# An antibody Fv against a winged helix-turn-helix regulator

The starting design is an antibody Fv that sits across helices and neighboring loops of its target, a winged helix-turn-helix transcriptional regulator from a Nanoarchaeota archaeon.

Target sequence: MESEELIGYIYSSSLRRDVIKFLEKNTRARPIEIAKSIGKYQSHISNVLIAFEKEGLVKCITPQKRTWRVYTLTEVGKNVSKRL

Starting design: VH: DVQLQESGPGLVKPSQSLSLTCTVTGYSITSGRAWNWIRQFPGNELEWMGYIYSSGSTSYNPSLKSRISITRDTSKNQFFLQLNPVTTEDTATYYCARHLGFRSILGYWGQGTLVTVSA VL: DIKMTQSPSLMSASPGEKVTMTCSASSSIDFVYWYQQKPRSSPKPWIYLTSRLMSGVPARFSGSGSGTSYSLTISSMEAEDAATYYCQQVETLPFTFGAGTKLEIK

Folding the sequences together gives this model.
Amino acid sequence: MESEELIGYIYSSSLRRDVIKFLEKNTRARPIEIAKSIGKYQSHISNVLIAFEKEGLVKCITPQKRTWRVYTLTEVGKNVSKRL
Amino acid sequence: DVQLQESGPGLVKPSQSLSLTCTVTGYSITSGRAWNWIRQFPGNELEWMGYIYSSGSTSYNPSLKSRISITRDTSKNQFFLQLNPVTTEDTATYYCARHLGFRSILGYWGQGTLVTVSA
Amino acid sequence: DIKMTQSPSLMSASPGEKVTMTCSASSSIDFVYWYQQKPRSSPKPWIYLTSRLMSGVPARFSGSGSGTSYSLTISSMEAEDAATYYCQQVETLPFTFGAGTKLEIK
């Protein structure tokens, strides 16, 4: 069971909601793919993904050697997205 | 800057209640985090006992469900552990701890308090 | 419950040796968290999100793994690294710790 406070953190920002919902619908995504889909700057999406990773909501699945990052929801992130 | 400090009796008799206080400074316990109790047995095994969220909502380890209660006093910035009844198997060092974020590594720990359960 | 199994329970290493200890989860998880504990002290947060070092942790430490298999590595053992190391999952309640790996200096 996820805390109401983590759900509130995500729900209070349309950008955070949109990023979570995009990843719910798409198994994996790069920041630029998310930015194009929701009409935001890539840098804004990258900042959201970094914050989400620190909270364990998303995981970067590409090695450090690769030229771009690919993100997916973790199990915690999936459980939170179901409650949005 | 965030500090947690456990306090309470170091000796408790079997079948009685164990009660501990965690006093928090440098951060409000109502400000969006989970506040945990962890214990460490004499063989060094660690057990997560439960937490109270800043909202007052609680979650407990099912192994302790009928015996554990975590409560708080927001005016004193304290949260509490009650474990009732206890047996000698509850002898352990008890820690209070807070996650770094909403959920992640336990970033802040008290120094621990030994509770011995003995006749 | 997700059981976290650490191996070995006890190991020794000489200064300069590479040290690797493992942590297995009974089902797949996304991250593991590591703590260092020395005698008469509380556990210290050490490595979070599997591979990220807490501030102040020497660069000789690294963490890796995915799924059910995780490890902590010290590239070159120092005397100050002698401690017990615990892994933890915080993905599924109840949160669970491994039993620890005690690392001694030779």

Binder residues carry H: for the heavy chain or L: for the light chain, and target residues have no prefix. Numbering runs sequentially along each chain and follows no antibody scheme. All structures and outcomes here are computed predictions, untested by experiment.

In CDR-H2, H:Y53 rests on target S3, while H:S54 and H:S55 hydrogen-bond to E5. In CDR-H3, H:F102 lies against L6, Y9 and E55, and H:R103 forms a salt bridge with E2. CDR-L1 places L:D30 at T74 and E75, and L:F31 over G56, K59 and T74. CDR-L2 meets E53 through L:L49 and L:R52.

Each variant is compared with the parent sequence, meaning the best design so far.

## CDR-H2 and the light-chain loops

H:Y53 rests on target S3, and L:L49 lies against E53. What happens when H:Y53S and L:L49T are made together?

Result: Predicted affinity increases, and this variant becomes the parent sequence. H:S53 hydrogen-bonds to E5, while L:T49 only grazes E53, K54 and G56. Small hydroxyl-bearing side chains may suit these polar surroundings, but this comparison cannot credit either mutation alone.

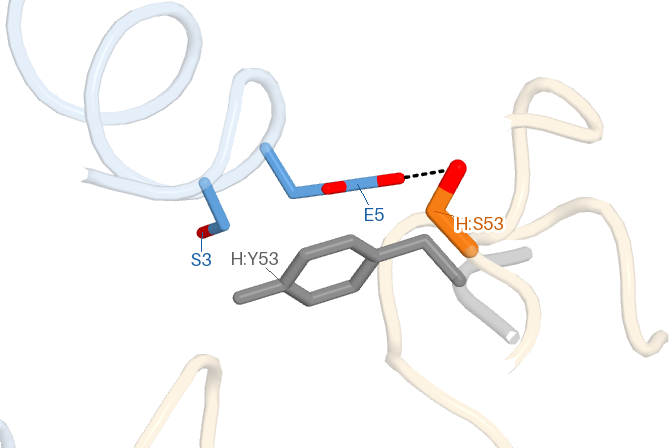
H:Y53S is shown near target S3 and E5, with the old side chain gray, the new one orange and target residues blue. The close-ups each come from a single predicted structure, whose polar contacts are dashed; some don't hold up in repeat predictions, and the text doesn't count them.

The ring of L:F31 covers target G56, K59 and T74. How does L:F31D fare?

Result: The mutation is computed to be strongly unfavorable, and the Fv can no longer be placed reliably on the target. Although aspartate could in principle pair with K59, it probably cannot replace the broad contact of an aromatic ring.

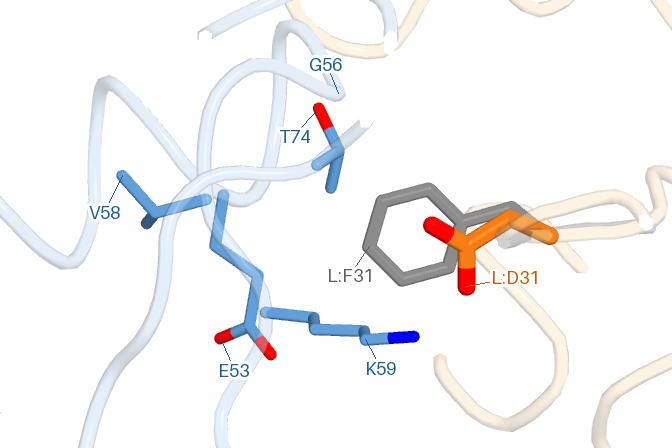
L:F31D is overlaid on the parent's pose beside target E53, G56, V58, K59 and T74.

## CDR-H3 and the target helices

H:G101 makes only glancing contact with target E55. What does H:G101V do?

Result: Predicted affinity is much lower, with no dependable binding pose. Valine may crowd the loop, or prevent a backbone shape that glycine readily adopts.

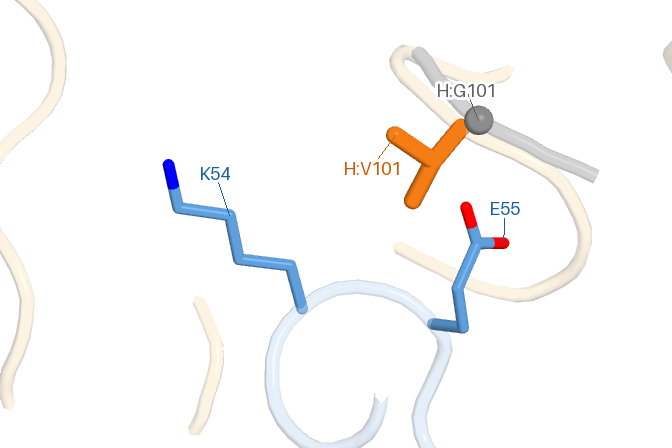
H:G101V is shown with target K54 and E55.

H:F102 nestles against target E5, L6, Y9 and E55, with a backbone hydrogen bond to E55. What is the effect of H:F102K?

Result: This mutation is predicted to impair binding severely, and the arrangement of the complex becomes uncertain. Despite the nearby glutamates, the site appears to need a ring against the nonpolar surfaces of L6 and Y9 more than a positive charge.

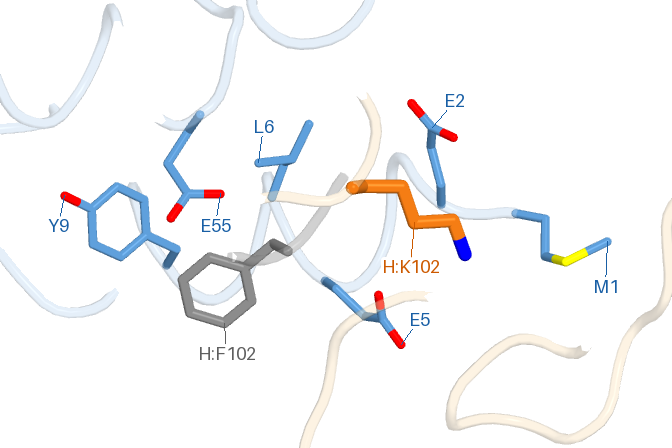
H:F102K is shown among target M1, E2, E5, L6, Y9 and E55.

## CDR-H1 and CDR-L1

H:R33 brushes target E5. L:D30 lies against K59 and T74, forms a salt bridge with K59 and hydrogen-bonds to the E75 backbone. How does H:R33N combined with L:D30L compare?

Result: The pair is heavily disfavored by the calculation and yields no trustworthy pose. Leucine cannot reproduce the polar bonds of aspartate, and asparagine removes a positive charge, so either mutation or both could be responsible.

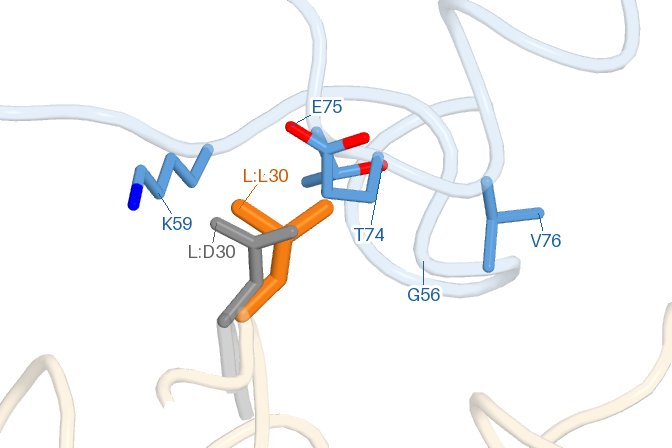
L:D30L is overlaid on the parent's pose near target G56, K59, T74, E75 and V76.

L:F31 still covers target G56, K59 and T74 in the parent sequence. What follows from L:F31Q?

Result: Predicted affinity decreases sharply, and no clear placement emerges. Since neutral glutamine and charged aspartate both fare poorly, loss of the ring is a likelier cause than charge.

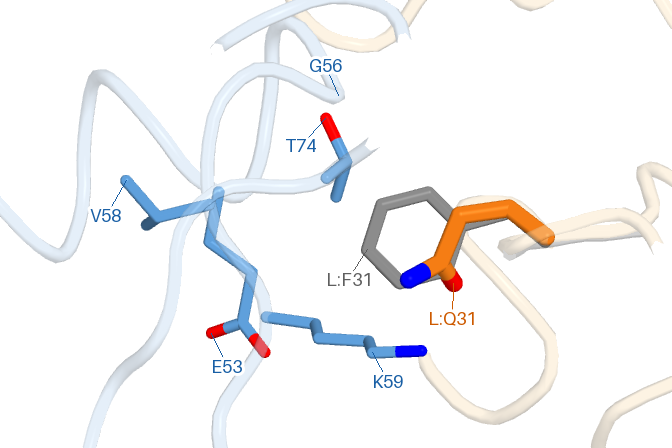
L:F31Q is superimposed on the parent's pose with target E53, G56, V58, K59 and T74.

H:R33 has just its marginal contact with target E5. How does the single mutation H:R33I turn out?

Result: It is computed to be highly unfavorable. H:I33 makes no consistent target contact. Elsewhere, H:R103 gains contact with V76 and a backbone-to-backbone hydrogen bond with E55, while L:R52 comes near the similarly charged R69. These shifts do not readily explain so large a loss. Arginine may support the binder's loops or complement the acidic target surface from a distance.

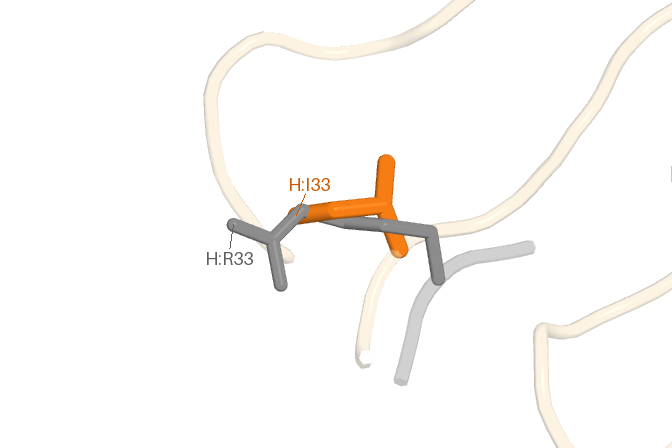
H:R33I is shown with no target residue near enough to be drawn.

L:D30 pairs with target K59, touches T74 and bonds to the E75 backbone. What happens with L:D30Y alone?

Result: Predicted affinity is far lower, and the pose is unresolved. A short carboxylate probably suits the spot between the lysine and the backbone, whereas tyrosine is bulky and uncharged.

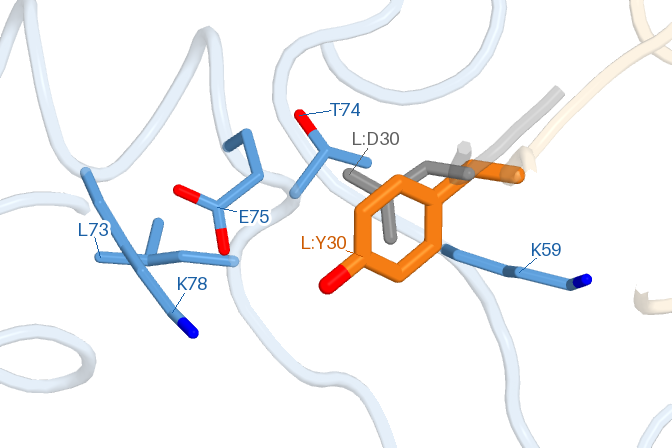
L:D30Y is shown beside target K59, L73, T74, E75 and K78.

## Around CDR-L2 and CDR-H2

Framework residue L:Y48 leans on target K54, and L:R52 forms a salt bridge with E53. What do L:Y48W and L:R52K do together?

Result: They are predicted to impair binding, so neither is kept. L:W48 still meets K54, and L:K52 lies against E53 and retains the salt bridge. Such similar contacts leave the decline unexplained, and neither mutation is tested alone.

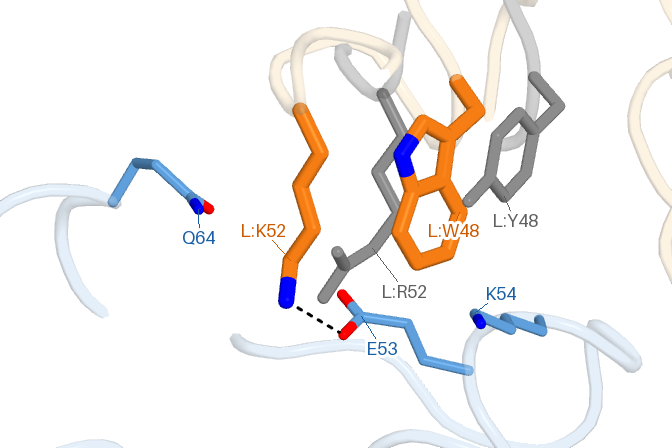
L:R52K and L:Y48W are shown with target E53, K54 and Q64.

H:S53 hydrogen-bonds to target E5. How does H:S53Y, which restores the starting residue, compare?

Result: Predicted affinity is higher, making this the new parent sequence. H:Y53 trades the E5 bond for contact with S3. H:R103 gains contact with V76, H:S104 settles against E55 with a backbone hydrogen bond, and L:F31 loses contact with K59. The benefit may come partly from closer seating of CDR-H3. Only L:L49T now differs from the start, which points to it as the source of the earlier gain.

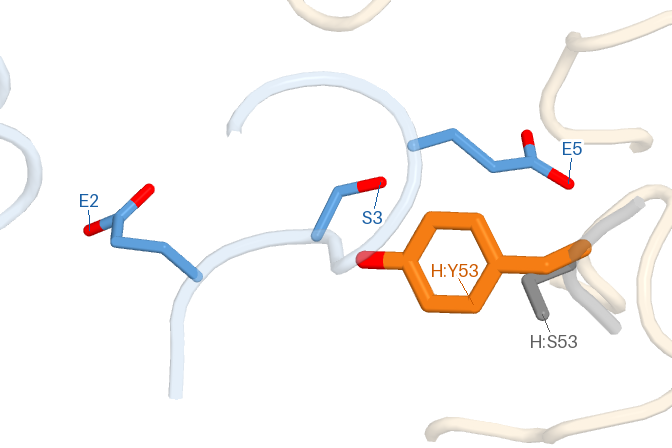
H:S53Y is shown near target E2, S3 and E5.

With H:Y53 again resting on target S3, what does H:Y53T change?

Result: Predicted affinity is essentially unchanged, and the parent sequence keeps tyrosine. H:T53 scarcely reaches E5, but H:S55 gains a hydrogen bond to that glutamate, possibly offsetting the lost S3 contact. A ring therefore seems optional here.

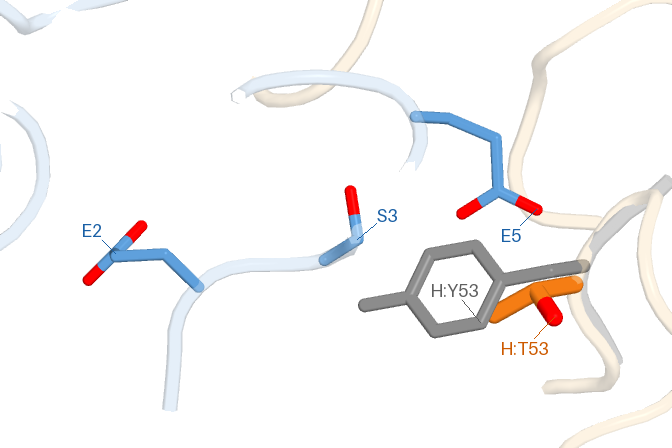
H:Y53T is shown beside target E2, S3 and E5.

## CDR-L3 and CDR-L2

L:E91 in CDR-L3 lies against target E75. What is the effect of L:E91Q?

Result: The mutation is favored by the calculation and joins the parent sequence. L:Q91 keeps the E75 contact. Glutamine has nearly the shape of glutamate without its charge, so it probably relieves repulsion between neighboring acids.

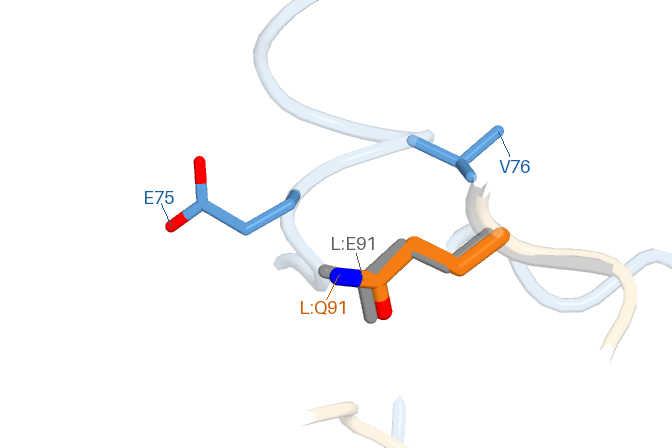
L:E91Q is shown with target E75 and V76.

L:T49 now sits against target E53 and hydrogen-bonds to its backbone. How does the reversion L:T49L fare?

Result: Predicted affinity decreases greatly, so threonine stays. L:L49 touches E53 and K54 but lacks the hydrogen bond. L:F31 regains K59, while L:Y48 loses K54, H:R103 loses V76 and H:S104 loses its backbone bond to E55. The smaller size and hydroxyl of threonine may help both chains seat on the target.

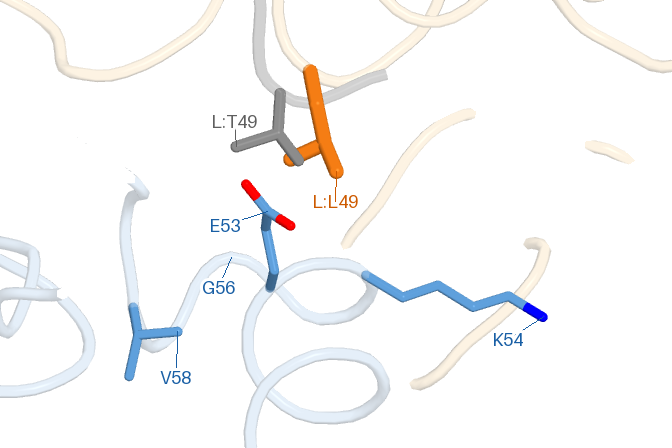
L:T49L is shown near target E53, K54, G56 and V58.

## The arginines of CDR-H1 and CDR-H3

H:R33 has no persistent target contact in the current parent sequence. What happens with H:R33V?

Result: The variant is strongly disfavored by the calculation, and its position on the target is uncertain. As with isoleucine, direct contacts offer no explanation, which suggests an indirect structural or electrostatic role for arginine.

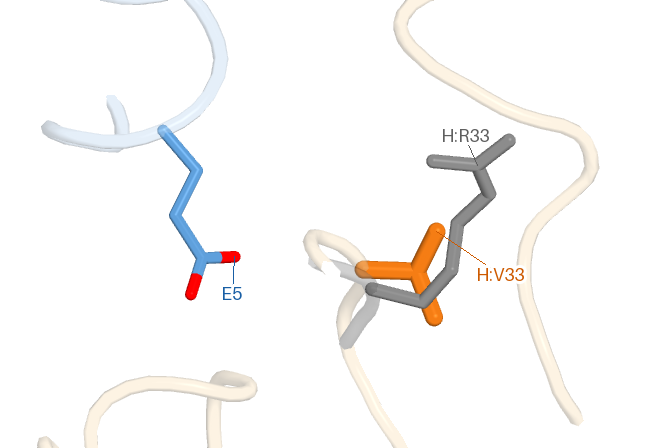
H:R33V is overlaid on the parent's pose near target E5.

H:R103 forms a salt bridge with target E2, touches V76 and makes a backbone hydrogen bond to E55. What does H:R103N do?

Result: It is predicted to impair binding greatly. H:N103 keeps the backbone bond but loses E2 and V76, while H:Y53 gains contact with M1. Asparagine likely lacks the charge and reach this site needs.

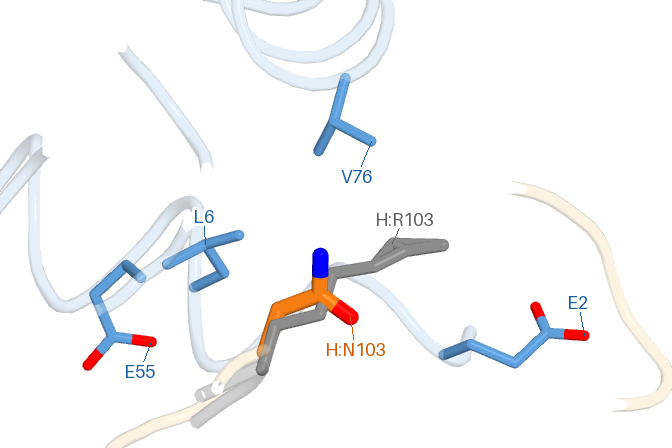
H:R103N is shown among target E2, L6, E55 and V76.

## The whole interface

The best design overall carries L:L49T and L:E91Q. Its predicted affinity is much higher than that of the start, and its interface is modelled with moderate confidence.

Final design: VH: DVQLQESGPGLVKPSQSLSLTCTVTGYSITSGRAWNWIRQFPGNELEWMGYIYSSGSTSYNPSLKSRISITRDTSKNQFFLQLNPVTTEDTATYYCARHLGFRSILGYWGQGTLVTVSA VL: DIKMTQSPSLMSASPGEKVTMTCSASSSIDFVYWYQQKPRSSPKPWIYTTSRLMSGVPARFSGSGSGTSYSLTISSMEAEDAATYYCQQVQTLPFTFGAGTKLEIK

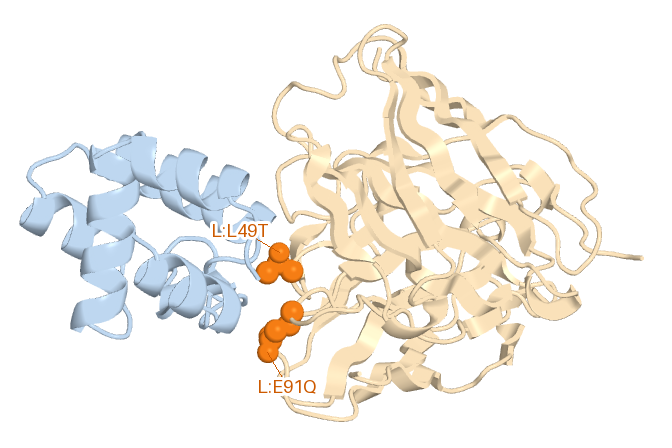
The final complex shows the target in pale blue and the binder in pale orange, with the side chains changed by L:L49T and L:E91Q as orange spheres.

The predictions favor aromatic rings at H:102, against target L6 and Y9, and at L:31, over G56 and T74. Around these they favor matched charges: arginine at H:103 for E2 and aspartate at L:30 for K59. They also prefer a small hydrogen-bonding threonine at L:49 beside the E53 backbone, and neutral glutamine at L:91 beside E75.

H:G101 and H:R33 are worth keeping despite their scant contacts, and L:Y48 with L:R52 is preferred to the tryptophan and lysine pair. H:53 accepts tyrosine or threonine, with serine less favored. H:S54, H:S55 and H:S104 supply hydrogen bonds, but no variant tests them.

The predictions argue against replacing either key ring with a polar side chain, removing the charge at H:33, H:103 or L:30, adding bulk at H:101 or L:49, and leaving an acidic side chain at L:91 against target E75.